The target was the small ribosomal subunit protein bS6 from an Omnitrophica bacterium. Its site comprised a stretch of beta sheet, an adjoining helix and a loop, and the binder was a 122-residue nanobody.

Target sequence: MKKYEAMFIVKPDMGKDELKKTEDSIGETITKNKGKVEKCEQWGRRRLAYPIKRYMDGEYYLYEFEIEPGSISSITSSYKLNENILRVLVIAREG

Starting nanobody: QVQLVESGGGSVQPGGSLRLSCVVSGYTFSLVYIGWFRQVPGKGLEWVSGIDLDVGLTYYADSVKGRFTISQDNAKNTVYLQMNSLKPEDTAMYYCAATDNQIVVVDNLDYWGKGTQVTVSS

Predicted structure:
């Protein structure tokens, strides 16, 4: 198990129900791969320097979690398929 | 094709400062992340710092936090690493690396520079 931080950028125009499903999917992807979510923090809507899939803004969510390093490719492959997730930035934490 | 060129390395005494540059070329504005990494011969790469080019959020390894500052100059397509209060353990080959992938894993970036040597010794 290693500690990670991931910054998600999700579509800015989702309704509350769709946003909740997206948040649940993010966390479930981690736990399905034997990880543990330690923190989820909403950082709010932010203007993008360049559009992502024609969106000029994104909603930023910070997840802190633990997972086996070998599972990172599995969770990122799952996130790539989620149309509501515009980008994921995954950083290993030192402690 | 994206190309990264590091510069600004050299020899300094402990407590000194250096500023590394990573110049980006290849006619793309789609890069989403640039990071700095370092490697001591015989050891693996160590992530040092990075910047999210979309909103300018900066990230630092605990070993350099408070001493190193990453920044960007959009007009020059350049990312800087200001290294202050340098220590002998900061001696390494420093690389910049980047990606244009929507899924960014800092341990697996697509574009790499050739590196610039930083040596800290008395």

All structures, and all judgments of whether binding rose, fell or held steady, were computed rather than measured. Each design was compared with its parent, the best nanobody up to that point. Replacements were always in the binder, which is numbered sequentially rather than by an antibody scheme.

## Design 1: position 102

Changing glutamine 102 to glycine had a strongly negative predicted effect. This CDR3 residue had made a backbone hydrogen bond with target Val88, and the variant could not be placed reliably. Glycine retains the necessary backbone atoms, but its flexibility may have loosened the pairing.

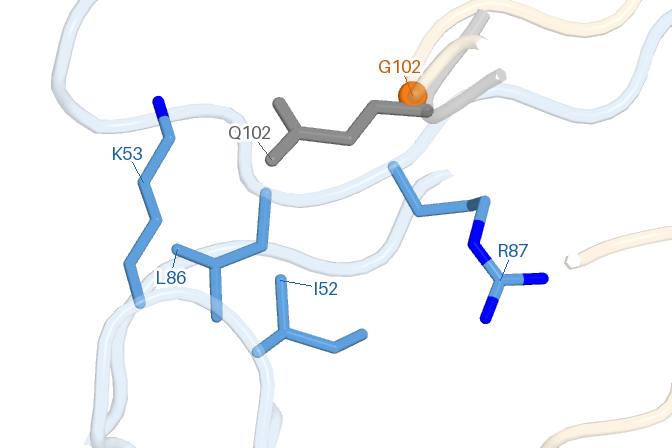
Glutamine 102 to glycine near target Ile52, Leu86 and Arg87, with the old side chain gray, the new residue orange and the target's residues blue. These views use one predicted model apiece and draw its polar contacts as dashes; a bond that most other predictions lack is treated as absent in the text.

## Design 2: position 103

Replacing isoleucine 103 with serine was expected to hurt greatly. The CDR3 isoleucine had nestled among target Thr76, Tyr79, Lys80 and Val88, between helix and sheet. No dependable complex emerged with serine, which was probably too small and polar to fill that space.

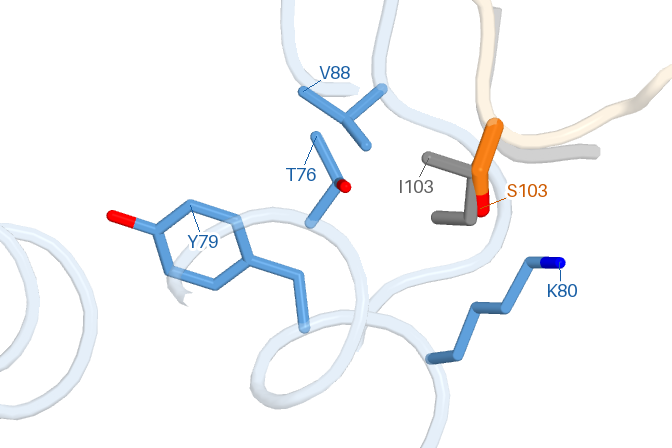
Isoleucine 103 to serine beside target Thr76, Tyr79, Lys80 and Val88.

## Design 3: positions 29, 32, 57 and 106

Phenylalanine 29 to tryptophan, valine 32 to glutamate, leucine 57 to tyrosine and valine 106 to methionine together had a very negative predicted effect. Phe29 had lacked a steady partner, but Val32 had touched target Arg87, Leu57 had met Trp43 and Tyr60, and Val106 had paired with Val90 and rested on Ile91. The binding geometry became uncertain. Every new side chain was larger, suggesting crowding, though none could be singled out.

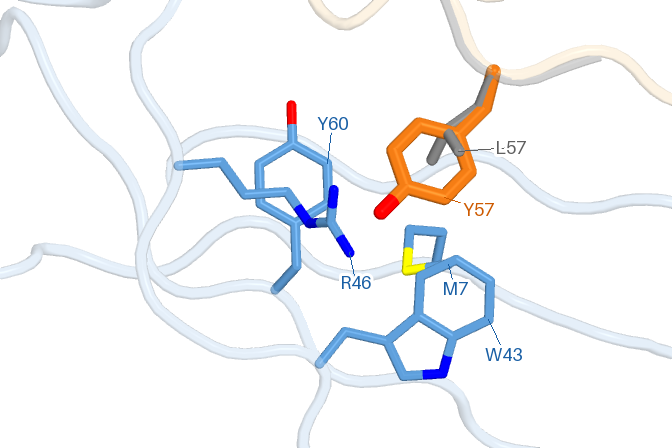
Leucine 57 to tyrosine, laid onto the parent's pose, near target Met7, Trp43 and Tyr60.

## Design 4: position 54

With aspartate 54 changed to glutamate, the predicted effect was neutral, and the parent was retained. The longer CDR2 side chain lost the salt bridge to target Arg87, while the backbone bond to Ala49 survived. Binder Asp52 gained contact with target Leu89, and binder Trp47 left Ile91. This salt bridge therefore seemed dispensable here.

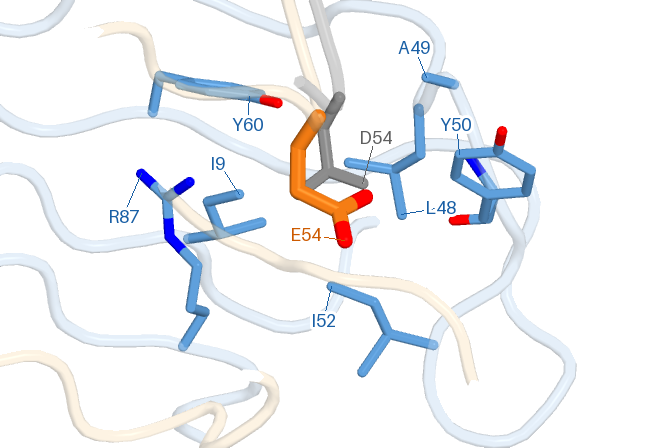
Aspartate 54 to glutamate near target Ala49, Tyr50 and Arg87.

## Design 5: position 53

Leucine 53 to threonine was expected neither to help nor to hurt, and was not adopted. Both CDR2 residues only grazed target Ala49, which may explain the tolerance. A new hydrogen bond from the backbone of binder Tyr60 to target Arg93 brought no evident benefit.

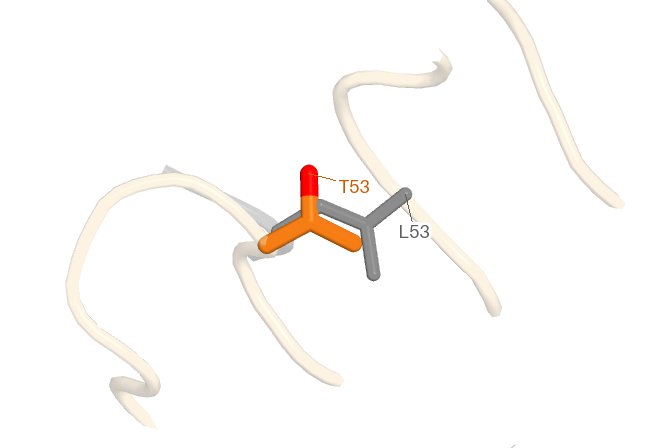
Leucine 53 to threonine, with no target residue close enough to be drawn.

## Design 6: position 32

The predicted effect of valine 32 to methionine was negative. The CDR1 valine had leaned against target Arg87, whereas the variant had no trustworthy pose. A compact side chain may have fitted there better than a long, flexible one.

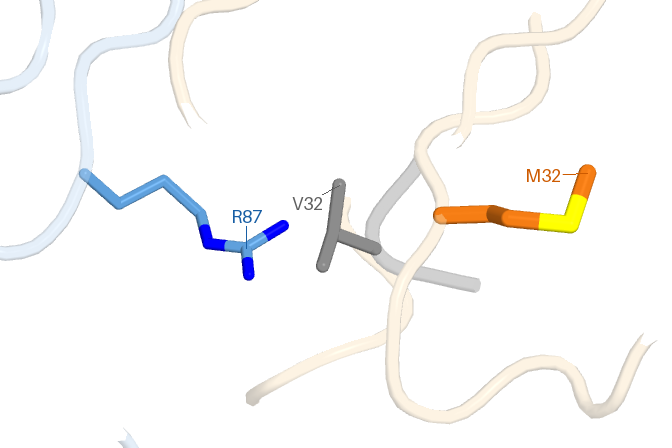
Valine 32 to methionine beside target Arg87.

## Design 7: position 29

Changing phenylalanine 29 to serine left predicted binding about the same, so the parent stayed. The CDR1 ring had made no consistent target contact, and serine merely brushed target Tyr50. The position appeared peripheral. Binder Tyr60 again gained a backbone bond to target Arg93.

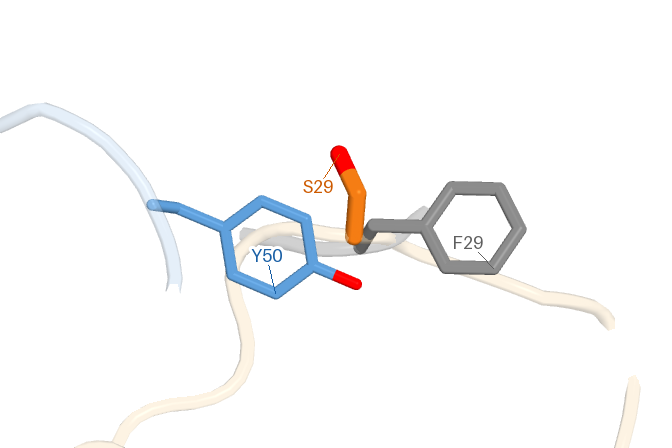
Phenylalanine 29 to serine near target Tyr50.

## Design 8: positions 33, 102, 103 and 107

Tyrosine 33 to isoleucine, glutamine 102 to methionine, isoleucine 103 to glycine and aspartate 107 to asparagine were jointly expected to hurt severely. Tyr33 had covered target Leu89, Gln102 had paired with Val88, and Asp107 had scarcely reached Ala92. No convincing complex was modelled. Removing the Ile103 side chain from its niche was a plausible cause, given design 2, but was not isolated.

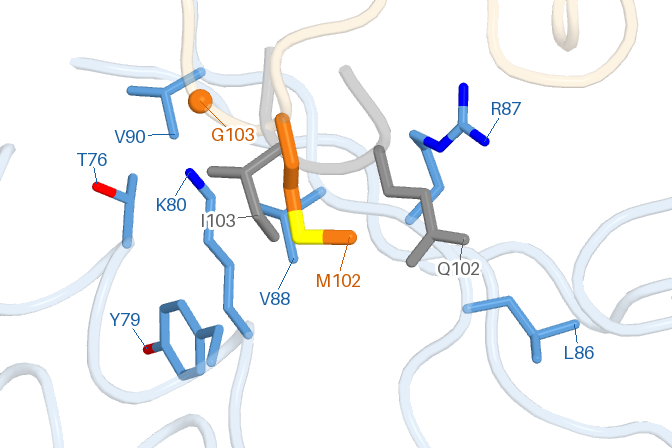
Glutamine 102 to methionine and isoleucine 103 to glycine near target Thr76, Tyr79, Lys80 and Val88.

## Design 9: position 33

Tyrosine 33 to phenylalanine had a positive predicted effect, and this design became the parent. Both CDR1 rings lay against target Leu89, so the contacts did not explain the gain. Shedding a hydroxyl beside a nonpolar partner may have been favorable.

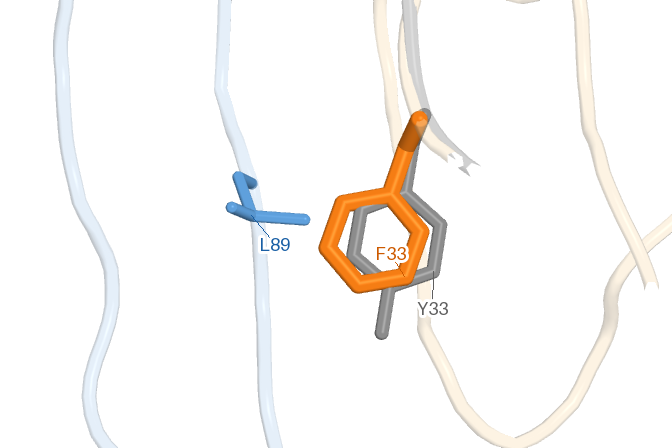
Tyrosine 33 to phenylalanine beside target Leu89.

## Design 10: position 55

Replacing valine 55 with threonine was expected to help greatly, and was carried forward. The CDR2 residue kept its contact with target Tyr60 and also reached Ile9. Binder Asp54 gained a backbone bond with target Tyr50 and contact with Ile52, while binder Asp52 met Leu89. Threonine resembles valine in shape but carries a hydroxyl, which may have seated CDR2 more closely against the target's loop.

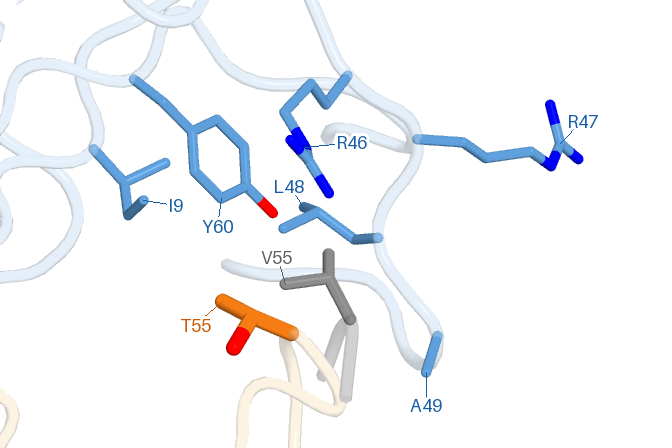
Valine 55 to threonine near target Ile9, Ala49 and Tyr60.

## Design 11: positions 53, 54, 102 and 103

The predicted effect was sharply negative for leucine 53 to serine, aspartate 54 to glutamate, glutamine 102 to proline and isoleucine 103 to valine combined. Leu53 had been marginal, but Asp54 had engaged the target's loop and Arg87, Gln102 had bonded to Arg87 and Val88, and Ile103 had filled its niche. The variant's placement was unreliable. Proline, which constrains the backbone and lacks an amide hydrogen, was one suspect among several.

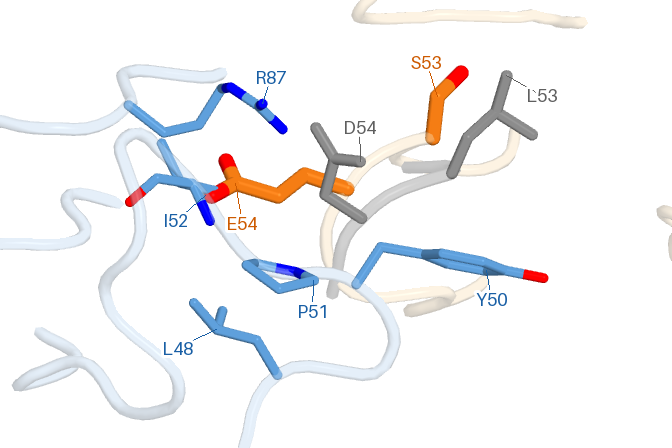
Aspartate 54 to glutamate and leucine 53 to serine, laid onto the parent's pose, near target Tyr50, Ile52 and Arg87.

## Design 12: positions 29, 33, 56 and 101

Phenylalanine 29 to serine, phenylalanine 33 back to tyrosine, glycine 56 to tryptophan and asparagine 101 to aspartate were together expected to help, and all passed into the new parent. In CDR2, Gly56 had hardly reached target Ala49, whereas tryptophan lay against both Ala49 and Tyr50. Asp101 came into faint contact with target Lys80, Tyr33 still covered Leu89, and position 29 remained without a steady partner. The added aromatic surface offered a likely explanation, although it was never tested alone.

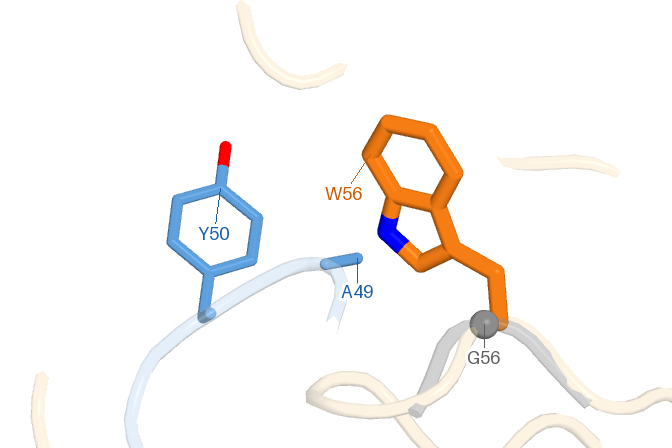
Glycine 56 to tryptophan beside target Ala49 and Tyr50.

## Design 13: position 104

Valine 104 to proline carried a large negative predicted effect. The CDR3 valine had made backbone bonds with target Val88 and Val90 and rested on Leu89, like an added strand of the sheet. The variant yielded no credible pose, probably because proline cannot donate a backbone hydrogen bond.

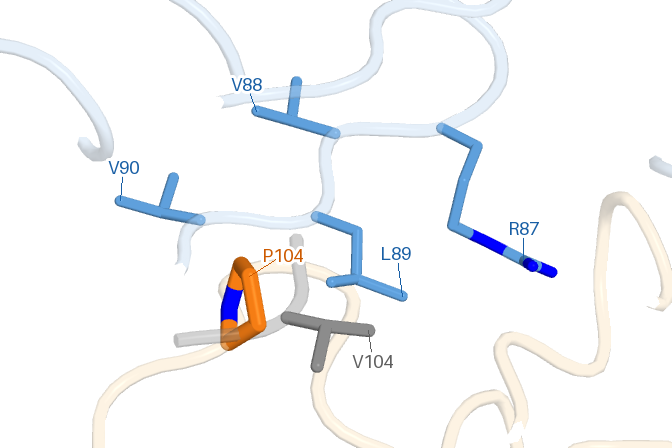
Valine 104 to proline, laid onto the parent's pose, beside target Val88, Leu89 and Val90.

## Design 14: positions 52, 54, 59 and 101

Aspartate 52 to tyrosine, aspartate 54 to threonine, tyrosine 59 to histidine and aspartate 101 to phenylalanine were expected to hurt badly as a group. Asp52 and Asp54 had formed salt bridges with target Arg87, Tyr59 had covered Leu89 and Ile91, and Asp101 had skimmed Lys80. The complex could no longer be modelled with confidence. Losing both charges around Arg87 may have mattered, but so may the other changes.

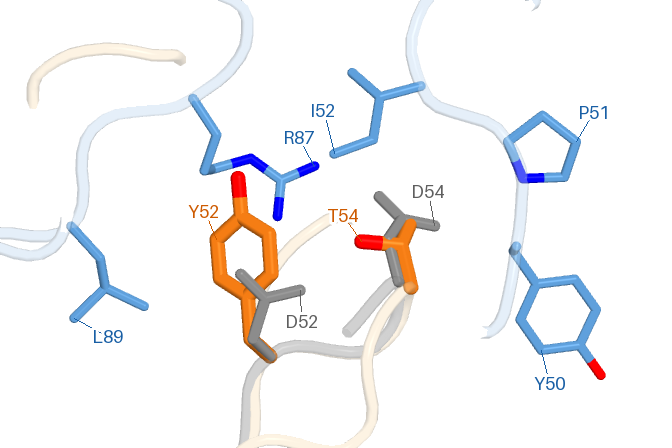
Aspartate 54 to threonine and aspartate 52 to tyrosine, laid onto the parent's pose, near target Tyr50, Arg87 and Leu89.

## Design 15: positions 54, 55, 56 and 105

Combining aspartate 54 to glutamate, threonine 55 to valine, tryptophan 56 to glycine and valine 105 to serine had a strongly negative predicted effect. Glu54 still touched target Tyr50 and Ile52, but the backbone bonds to the loop and the salt bridge were gone. Val55 kept target Tyr60, Gly56 lost its hold on Ala49 and Tyr50, and position 105 shifted from Ile72 to Val90. Binder residues 102 and 103 gained packing against target Arg87, while contacts with Arg93 disappeared. The pattern suggested a loosened CDR2, without implicating any single replacement.

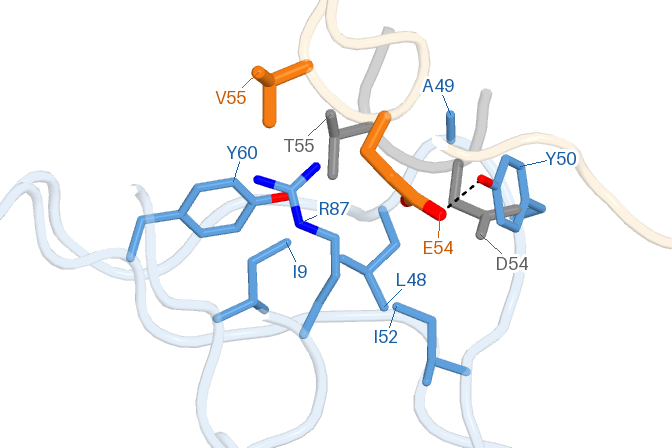
Aspartate 54 to glutamate and threonine 55 to valine near target Ala49, Tyr50, Tyr60 and Arg87.

## Design 16: position 57

Leucine 57 to isoleucine made little predicted difference, and the parent was kept. Leucine had touched target Met7, Trp43 and Tyr60, while isoleucine reached only Tyr60, and binder Asp54 lost its packing against Arg87. A similarly sized nonpolar residue apparently sufficed at this CDR2 position.

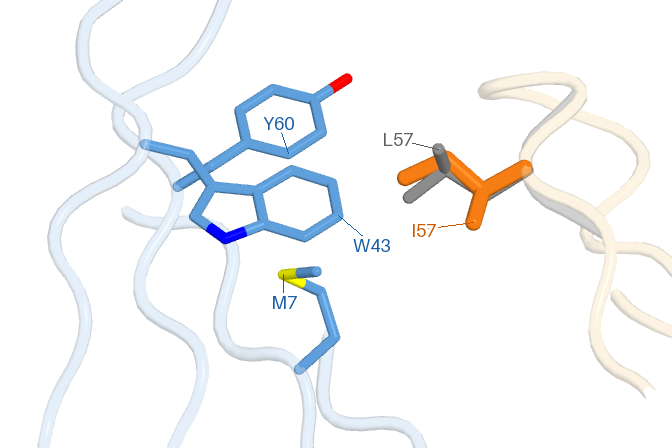
Leucine 57 to isoleucine near target Met7, Trp43 and Tyr60.

## The resulting nanobody

Design 12 was the best overall, with a confidently modelled interface and far better predicted binding than the start. It differed from that start by Ser29, Thr55, Trp56 and Asp101.

Final nanobody: QVQLVESGGGSVQPGGSLRLSCVVSGYTSSLVYIGWFRQVPGKGLEWVSGIDLDTWLTYYADSVKGRFTISQDNAKNTVYLQMNSLKPEDTAMYYCAATDDQIVVVDNLDYWGKGTQVTVSS

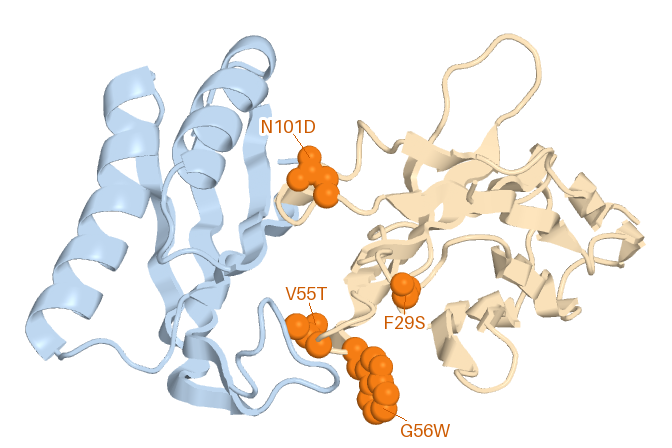
The final complex, with the target pale blue, the binder pale orange and the side chains that differ from the start as orange spheres.

The predictions favored a CDR3 that extended the target's sheet, with binder Gln102, Val104 and Val106 pairing along target Val88 and Val90, and a sizeable hydrophobic residue, Ile103, reaching the helix. Glycine at 102, serine at 103 and proline at 104 were each strongly disfavored.

The second anchor was CDR2. Here the predictions favored threonine at binder position 55, backbone bonds from Asp54 to target Ala49 and Tyr50, leucine or isoleucine at 57 and, less certainly, tryptophan at 56. Target Arg87 was flanked by binder Asp52, Asp54 and a compact Val32, where methionine was best avoided. Aromatic rings at binder positions 33 and 59 covered target Leu89, while peripheral positions 29 and 53 tolerated small polar residues.